The target was a carboxylesterase family protein from Cohnella rhizosphaerae.

Target sequence: MLFQPVVEAATLPVEPLEAVRAGAAGGVALLVGTNRDEGEYFIRPGSAPMPMEGAILGVELMTDIADAATLVRSYPHTAQGQADIMTDLFFWRAAVRLAHAQVGHAPVWMYRFDWTSSAHPSLARAVHTREIAFVFGSLQVLERQLGVTLEQDAARLSGEMQAAWLAFAKAGSPDSAKLAWPAYGDPERTTMIFGEAGASAAVADPAAAKRALLGL

Starting minibinder: GDFYYFSIGDGFAELYLDKEAIKELIKELEEEGDDSEEVKNFLNFLREALEDSDNERVLIVFFH

Co-folded model of the target and the binder:
């Protein structure tokens, strides 16, 4: 039975991003990140993509992207390409905008969870929620649910992630002897990639190619 | 007392921690008595975070 405890955030005001820019969370260290393929959780692979004009209109109506047509056309017109638009617009862009709003007020750390496995088809992509079992050390639950045994790289990565989140909770920095994690800042935009085969690496500006189109 | 909502299944979750919020959350989870491995692991995280912590306030955001 899934327990959902009530933990109420110290509230950010209405229009949370603008409040963060103004310093509403000043002095509060931020750890923020996304999964590489967030949108593929919501869009079945191999399905027919939304017509291009509909996708462009959706971006225009739902976001403040300056040139929605050029953005949408920069992805393949496939279900996966449209899942990538969702990842970039509603997950990655949101995370980066929050990080930039906070970085002038307190230290910030950014991650992207890229880990995948060939052990099961549902693990082939770094989809929405995949990182949670790593952060809290519940890989055995994931293994039982899928009927698989994960390789040692998953356990190693989970150990690094647990240590980093715990260090952050205890001391306000995820940096540790187990995993050196530089803070996020402009212009470097250093991001910890929790990558394939459990290889963790700090990478500068991992989404640079689309940054201008995303207004980041 | 500040309270922090954490929902694993809902896509957009925040975890905004200080010692008082951690203590309250541990108390609530222990009172609920859920023996699932997920809850046990989360409780272990919270208990360990409380040990020797001098952290004032931190904000963890999962964009899901």
């Amino acid at each position: 039975m899934l327990f959902q405890p009530v933990v109420e955030a110290a509230t950010l005001p209405v229009e949370p991003l603008e409040a963060v820019r103004a310093g509403a969370a000043g002095g509060v260290a931020l750890l923020v990140g996304t999964n590489r393929d967030e949108g593929e959780y919501f869009i079945r692979p191999g399905s027919a993509p939304m017509p291009m004009e509909g996708a462009i209109l959706g971006v225009e109506l739902m976001t403040d992207i300056a040139d929605a047509a050029t953005l949408v056309r920069s992805y393949p017109h496939t279900a996966q390409g449209q899942a990538d638009i969702m990842t970039d617009l509603f997950f990655w862009r949101a995370a980066v905008r929050l990080a930039h709003a906070q970085v002038g007020h307190a230290p910030v750390w950014m991650y992207r969870f890229d880990w995948t496995s060939s052990a099961h088809p549902s693990l082939a992509r770094a989809v929405h929620t995949r990182e949670i079992a790593f952060v809290f050390g519940s890989l055995q639950v994931l293994e039982r649910q899928l009927g698989v045994t994960l390789e040692q790289d998953a356990a190693r990565l989970s150990g690094e992630m647990q240590a980093a989140w715990l260090a952050f909770a205890k001391a306000g920095s995820p940096d540790s002897a187990k995993l050196a994690w530089p803070a996020y800042g402009d212009p470097e935009r250093t991001t910890m990639i929790f990558g394939e085969a459990g290889a963790s690496a700090a990478v500068a500006d991992p989404a640079a190619a689309k940054r201008a189109l995303l207004g980041l | 007392g500040d309270f922090y909502y954490f929902s694993i299944g809902d896509g957009f979750a925040e975890l905004y921690l200080d010692k008082e919020a951690i203590k309250e959350l541990i108390k609530e989870l222990e009172e609920e008595g859920d023996d699932s491995e997920e809850v046990k692991n989360f409780l272990n995280f919270l208990r360990e975070a409380l040990e020797d912590s001098d952290n004032e306030r931190v904000l963890i955001v999962f964009f899901h």

All structures and effects described here are computed predictions, unverified by experiment.

## Variant 1

Within the binder, Phe45Leu and Phe63Ile decreased predicted affinity. In the parent (the best design so far), Phe45 on helix 2 lay against target Phe136, Trp165 and Leu166, and Phe63 on strand 3 against target Val32, Thr34, Ala94, Ala95 and Leu98. The variant could not be placed reliably, but its smaller side chains may have underfilled these largely nonpolar patches.

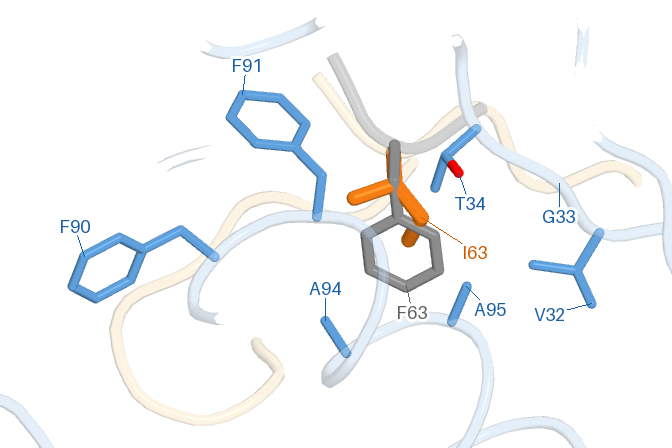
Phe63Ile near target Val32, Phe91 and Ala94, with the old side chain gray, the new one orange and target residues blue. Throughout, dashed lines are the polar contacts of just the one model drawn; some don't hold up in repeat predictions, and the text doesn't count them.

## Variant 2

Asn41Glu with Phe42Asp greatly weakened modelled binding, leaving the binder's position uncertain. Asn41 had hydrogen-bonded to the backbone of target Gly137, while Phe42 rested on target Phe136. Carboxylates probably suited neither role, since they cannot donate hydrogen bonds and are costly to bury.

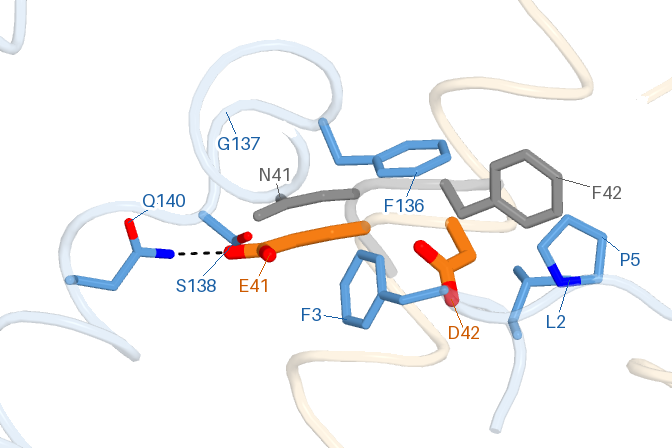
Asn41Glu and Phe42Asp beside target Phe136, Gly137 and Ser138.

## Variant 3

The set Glu38Met, Asn41Ile, Leu59Lys and Val61Leu fell far below the parent in the predictions. Binder Leu59 and Val61 had made backbone hydrogen bonds with a target strand and flanked its Leu30, while Glu38 touched target Val141. No dependable complex emerged. Disturbed strand packing and loss of the Asn41 amide were both plausible causes.

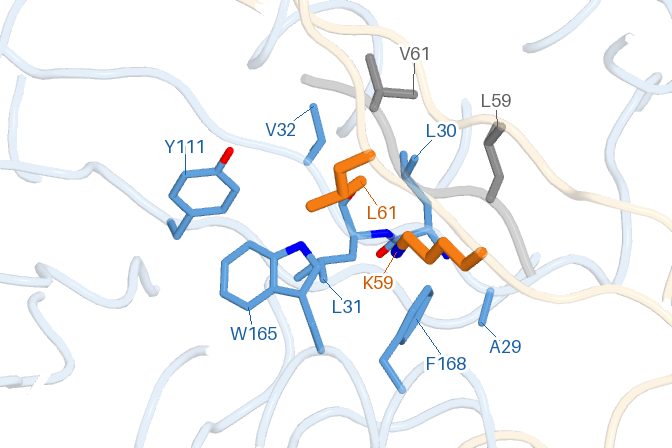
Val61Leu and Leu59Lys, laid onto the parent's pose, along target Ala29 to Val32.

## Variant 4

Leu15Ile and Glu51Thr left predicted affinity about the same. Ile15 reached target Pro5, where leucine had no steady partner, and Thr51 turned a glancing contact with target Lys170 into a hydrogen bond through its own backbone. These additions apparently counted for little, and the parent was retained.

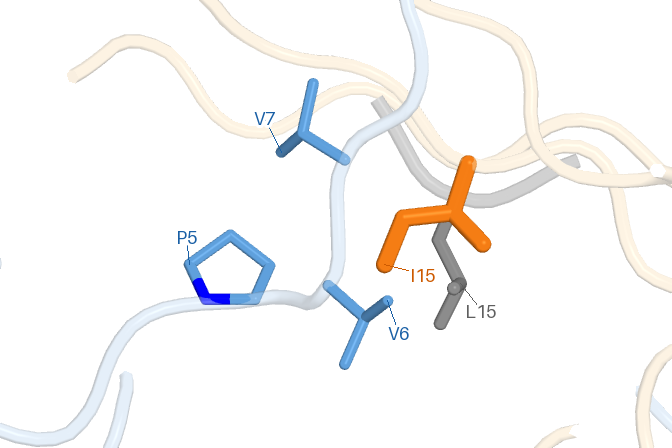
Leu15Ile beside target Pro5, Val6 and Val7.

## Variant 5

Asn55Gln with Ile60Val had essentially no effect on computed binding. Gln55 exchanged a backbone hydrogen bond with target Lys170 for a side-chain bond to the backbone of target Ala171. The shorter Val60 kept target Phe168 but lost Leu31 and Trp165. Gains and losses may have cancelled, and neither mutation was kept.

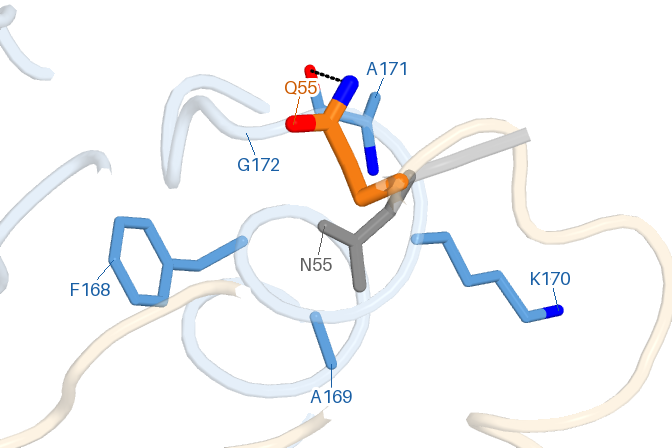
Asn55Gln beside target Lys170, Ala171 and Gly172.

## Variant 6

The pair Asp2Lys and Phe62Gln was predicted to outperform the parent. Phe62 had lain against target Glu131, Val135 and Trp165. Glutamine instead touched target Tyr111 and Trp165 and hydrogen-bonded to Glu131 and Trp165, suggesting that a neutral amide could satisfy the polar groups of this mixed site. Binder position 2 had no steady contact in either form, making Gln62 the likelier, though unproven, contributor. This variant became the parent.

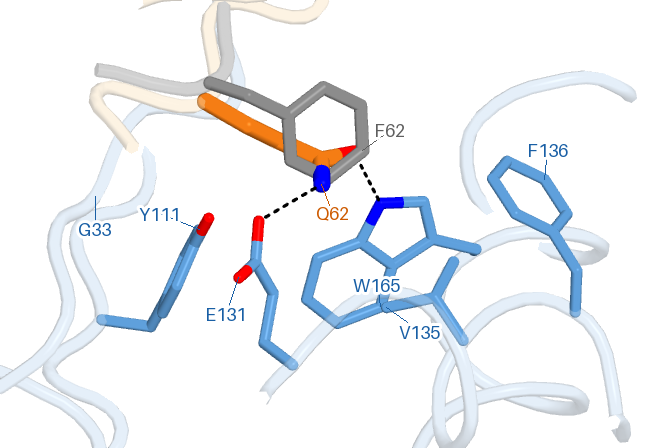
Phe62Gln among target Tyr111, Glu131, Val135 and Trp165.

## Variant 7

Leu29Val, Asp52Leu, Arg57Val and Gln62Arg sharply decreased predicted affinity, and no reliable binding mode was found. Binder Leu29 and Arg57 had only grazed the target, but Asp52 had formed a salt bridge with target Lys170, which leucine cannot make. Arginine may also have been too long for the site that held Gln62.

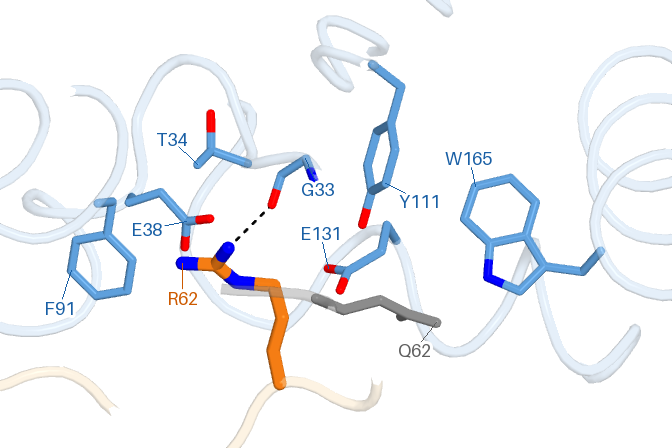
Gln62Arg near target Tyr111, Glu131 and Trp165.

## Variant 8

Phe12Leu, Asn41Asp, Arg57Lys and His64Ser greatly weakened modelled binding. Binder Phe12 and Arg57 had been marginal, whereas Asn41 had hydrogen-bonded to target Gly137 and Ser138, and His64 to target His128 and Glu131. Without a trustworthy structure the cause remained open, though this was another setback involving replacement of Asn41.

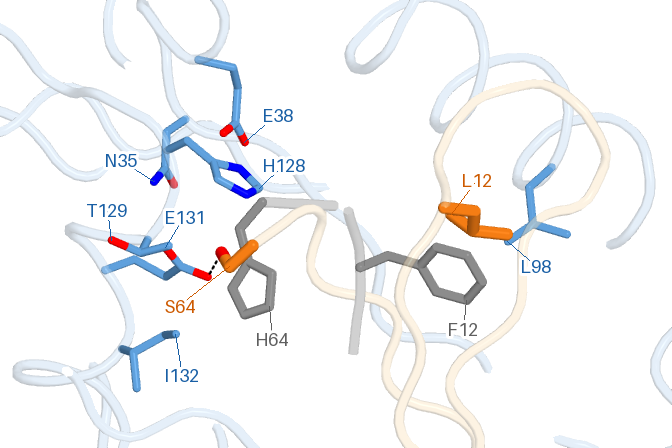
His64Ser and Phe12Leu with target Leu98, His128, Thr129 and Glu131.

## Variant 9

The set Tyr4Asn, Tyr5Leu, Arg57Met and Gln62Lys underperformed the parent by a wide computed margin and could not be positioned with confidence. Binder Tyr4 had touched target Thr11, while Tyr5 and Arg57 made little contact. As with arginine, lysine at position 62 may have failed to replace the amide's hydrogen bonds, despite the opposite charge of target Glu131.

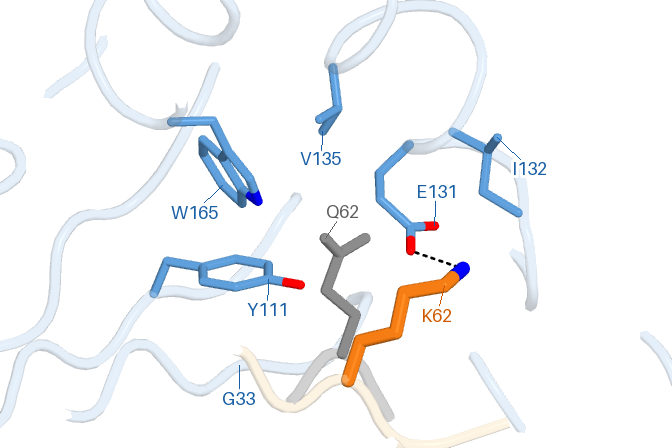
Gln62Lys near target Tyr111, Glu131 and Trp165.

## Variant 10

Asn55Leu and Phe63Ile lowered expected affinity steeply, giving no well-defined complex. Asn55 had held target Lys170 and Ala171, and Phe63 had spanned a patch including target Val32, Phe91 and Leu98. Phe63Ile had now appeared in two losing variants, suggesting a need for the broad ring, although it was not tested alone.

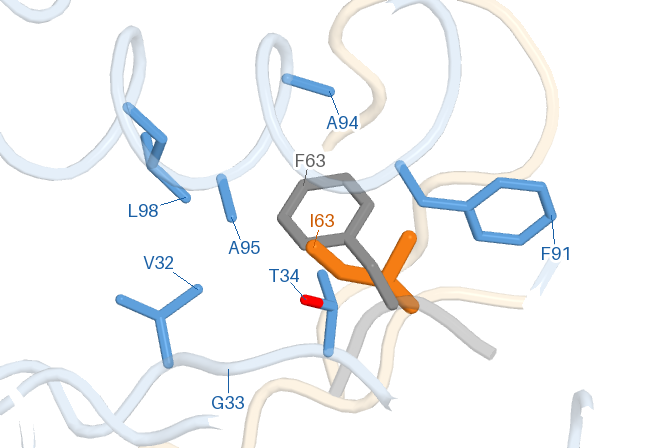
Phe63Ile among target Val32, Phe91, Ala95 and Leu98.

## Variant 11

Phe12Leu, Leu25Ala, Asn41Glu and Ile60Val severely weakened predicted binding, and the bound arrangement was unresolved. Binder Phe12 and Leu25 had scarcely met the target, and shortening Ile60, which touched target Leu31, Trp165 and Phe168, had been tolerated in variant 5. Suspicion therefore fell on the lost Asn41 amide, though Leu25Ala might also have loosened the binder's fold.

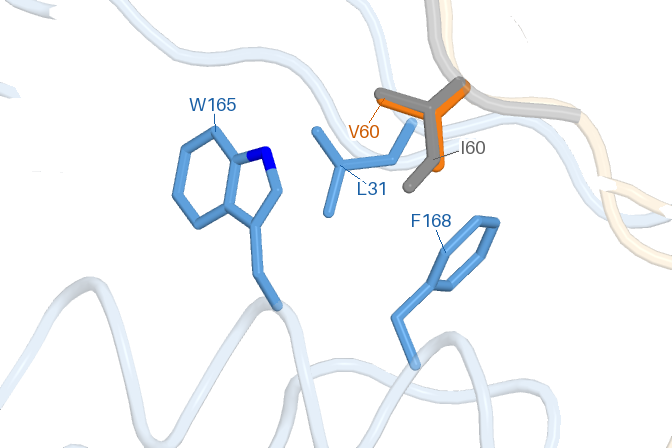
Ile60Val beside target Leu31, Trp165 and Phe168.

## Variant 12

The pair Glu14Trp and His64Ser far outperformed the parent in the predictions. Trp14 gave up glutamate's contacts with target Pro13 and Val14 and settled on target Leu98, a suitable nonpolar partner for an indole. Ser64 lost histidine's packing but kept hydrogen bonds to target His128 and Glu131, and added a backbone bond with target Thr129. Extra nonpolar burial, a closer-fitting terminus or both could explain the gain, and His64Ser alone now seemed unlikely to have sunk variant 8. Both mutations were carried forward.

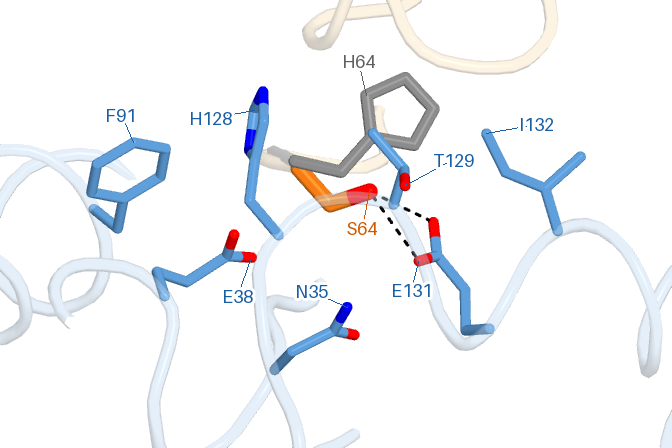
His64Ser beside target His128, Thr129, Glu131 and Ile132.

## Variant 13

Within the binder, Asp54Gln, Glu56Pro, Arg57Lys and Gln62Phe increased predicted affinity. The restored Phe62 traded glutamine's hydrogen bonds for packing against target Glu131, Ile132, Val135, Phe136 and Trp165. This was broader than at the start, perhaps because the smaller Ser64 left room. Pro56 added contact with target Lys170 and may have stiffened its own loop, Gln54 preserved the existing contacts, and Lys57 lost a hydrogen bond to target Gly26. No single mutation could be credited, and all passed into the new parent.

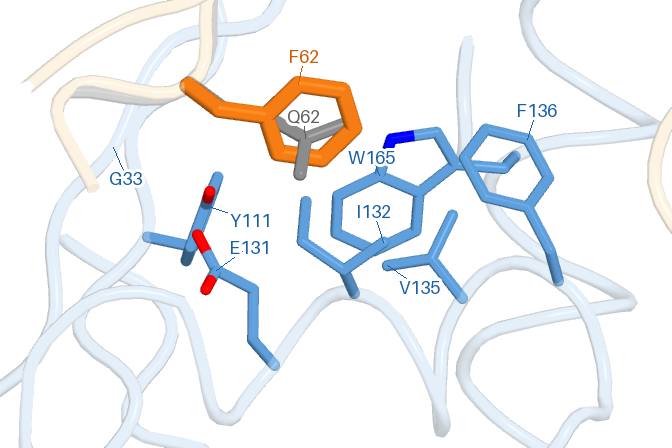
Gln62Phe among target Ile132, Val135, Phe136 and Trp165.

## Variant 14

Gly9Asp with Leu43Ile had no appreciable effect on modelled binding. Neither position made steady contact with the target before or after mutation, and the parent stayed unchanged.

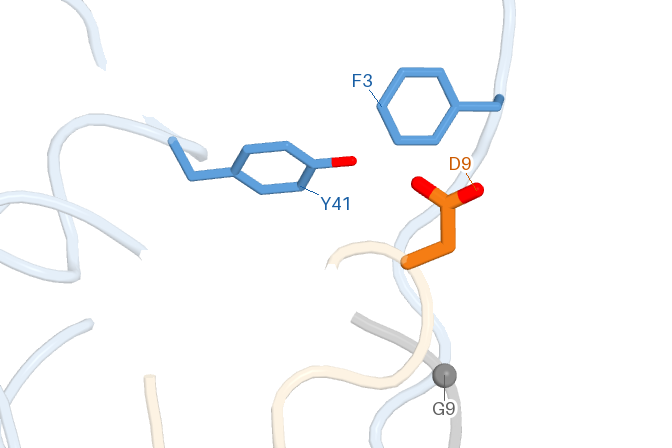
Gly9Asp, with the parent laid onto the variant's pose, near target Phe3 and Tyr41.

## Variant 15

The set Tyr4Trp, Tyr5Phe, Phe45Trp and Val58Trp was predicted to fall far short of the parent. Trp45 and Trp58 kept their predecessors' partners and both reached target Ala169. Phe5 shifted from target Gln4 to Pro5 and Val7, and Trp4 remained marginal. Elsewhere, binder Trp14 lost contact with target Leu12, and Phe63 lost a backbone hydrogen bond to target Thr34. The local contacts did not explain so large a decline, though the added bulk may have unseated the binder.

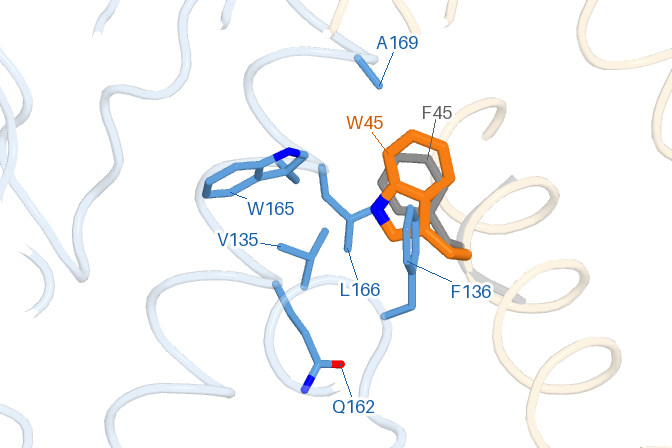
Phe45Trp against target Phe136, Trp165, Leu166 and Ala169.

## The resulting design

Variant 13 was the best overall, with a confidently modelled interface and far better predicted binding than the start. It carried Asp2Lys, Glu14Trp, Asp54Gln, Glu56Pro, Arg57Lys and His64Ser, with position 62 back at phenylalanine.

Final sequence: GKFYYFSIGDGFAWLYLDKEAIKELIKELEEEGDDSEEVKNFLNFLREALEDSQNPKVLIVFFS

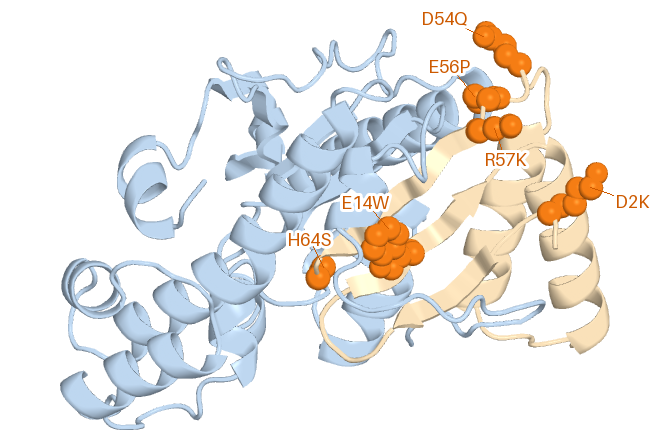
The final complex, with the target pale blue, the binder pale orange and side chains that differ from the start as orange spheres.

The predictions favored a binder whose third strand paired with the target strand from Ala29 to Gly33 and carried nonpolar side chains. Binder Val58 and Ile60 faced target Phe168, Leu59 and Val61 faced target Leu30, and the Phe63 ring covered target Val32, Ala94, Ala95 and Leu98. Binder position 62 accepted a neutral amide or a phenyl ring, with the ring present in the best design. On helix 2, the favored arrangement kept Phe42 and Phe45 against target Phe136, and Asn41 hydrogen-bonded to target Gly137 and Ser138. The largest predicted gain came jointly from a large aromatic at binder position 14 and a small polar residue at 64.

The predictions disfavored binders that replaced Asn41, shrank Phe45 or Phe63, put charge at positions 42, 59 or 62, or added several tryptophans at once. Each of these changes came with other mutations, so they remain cautions inferred from combinations.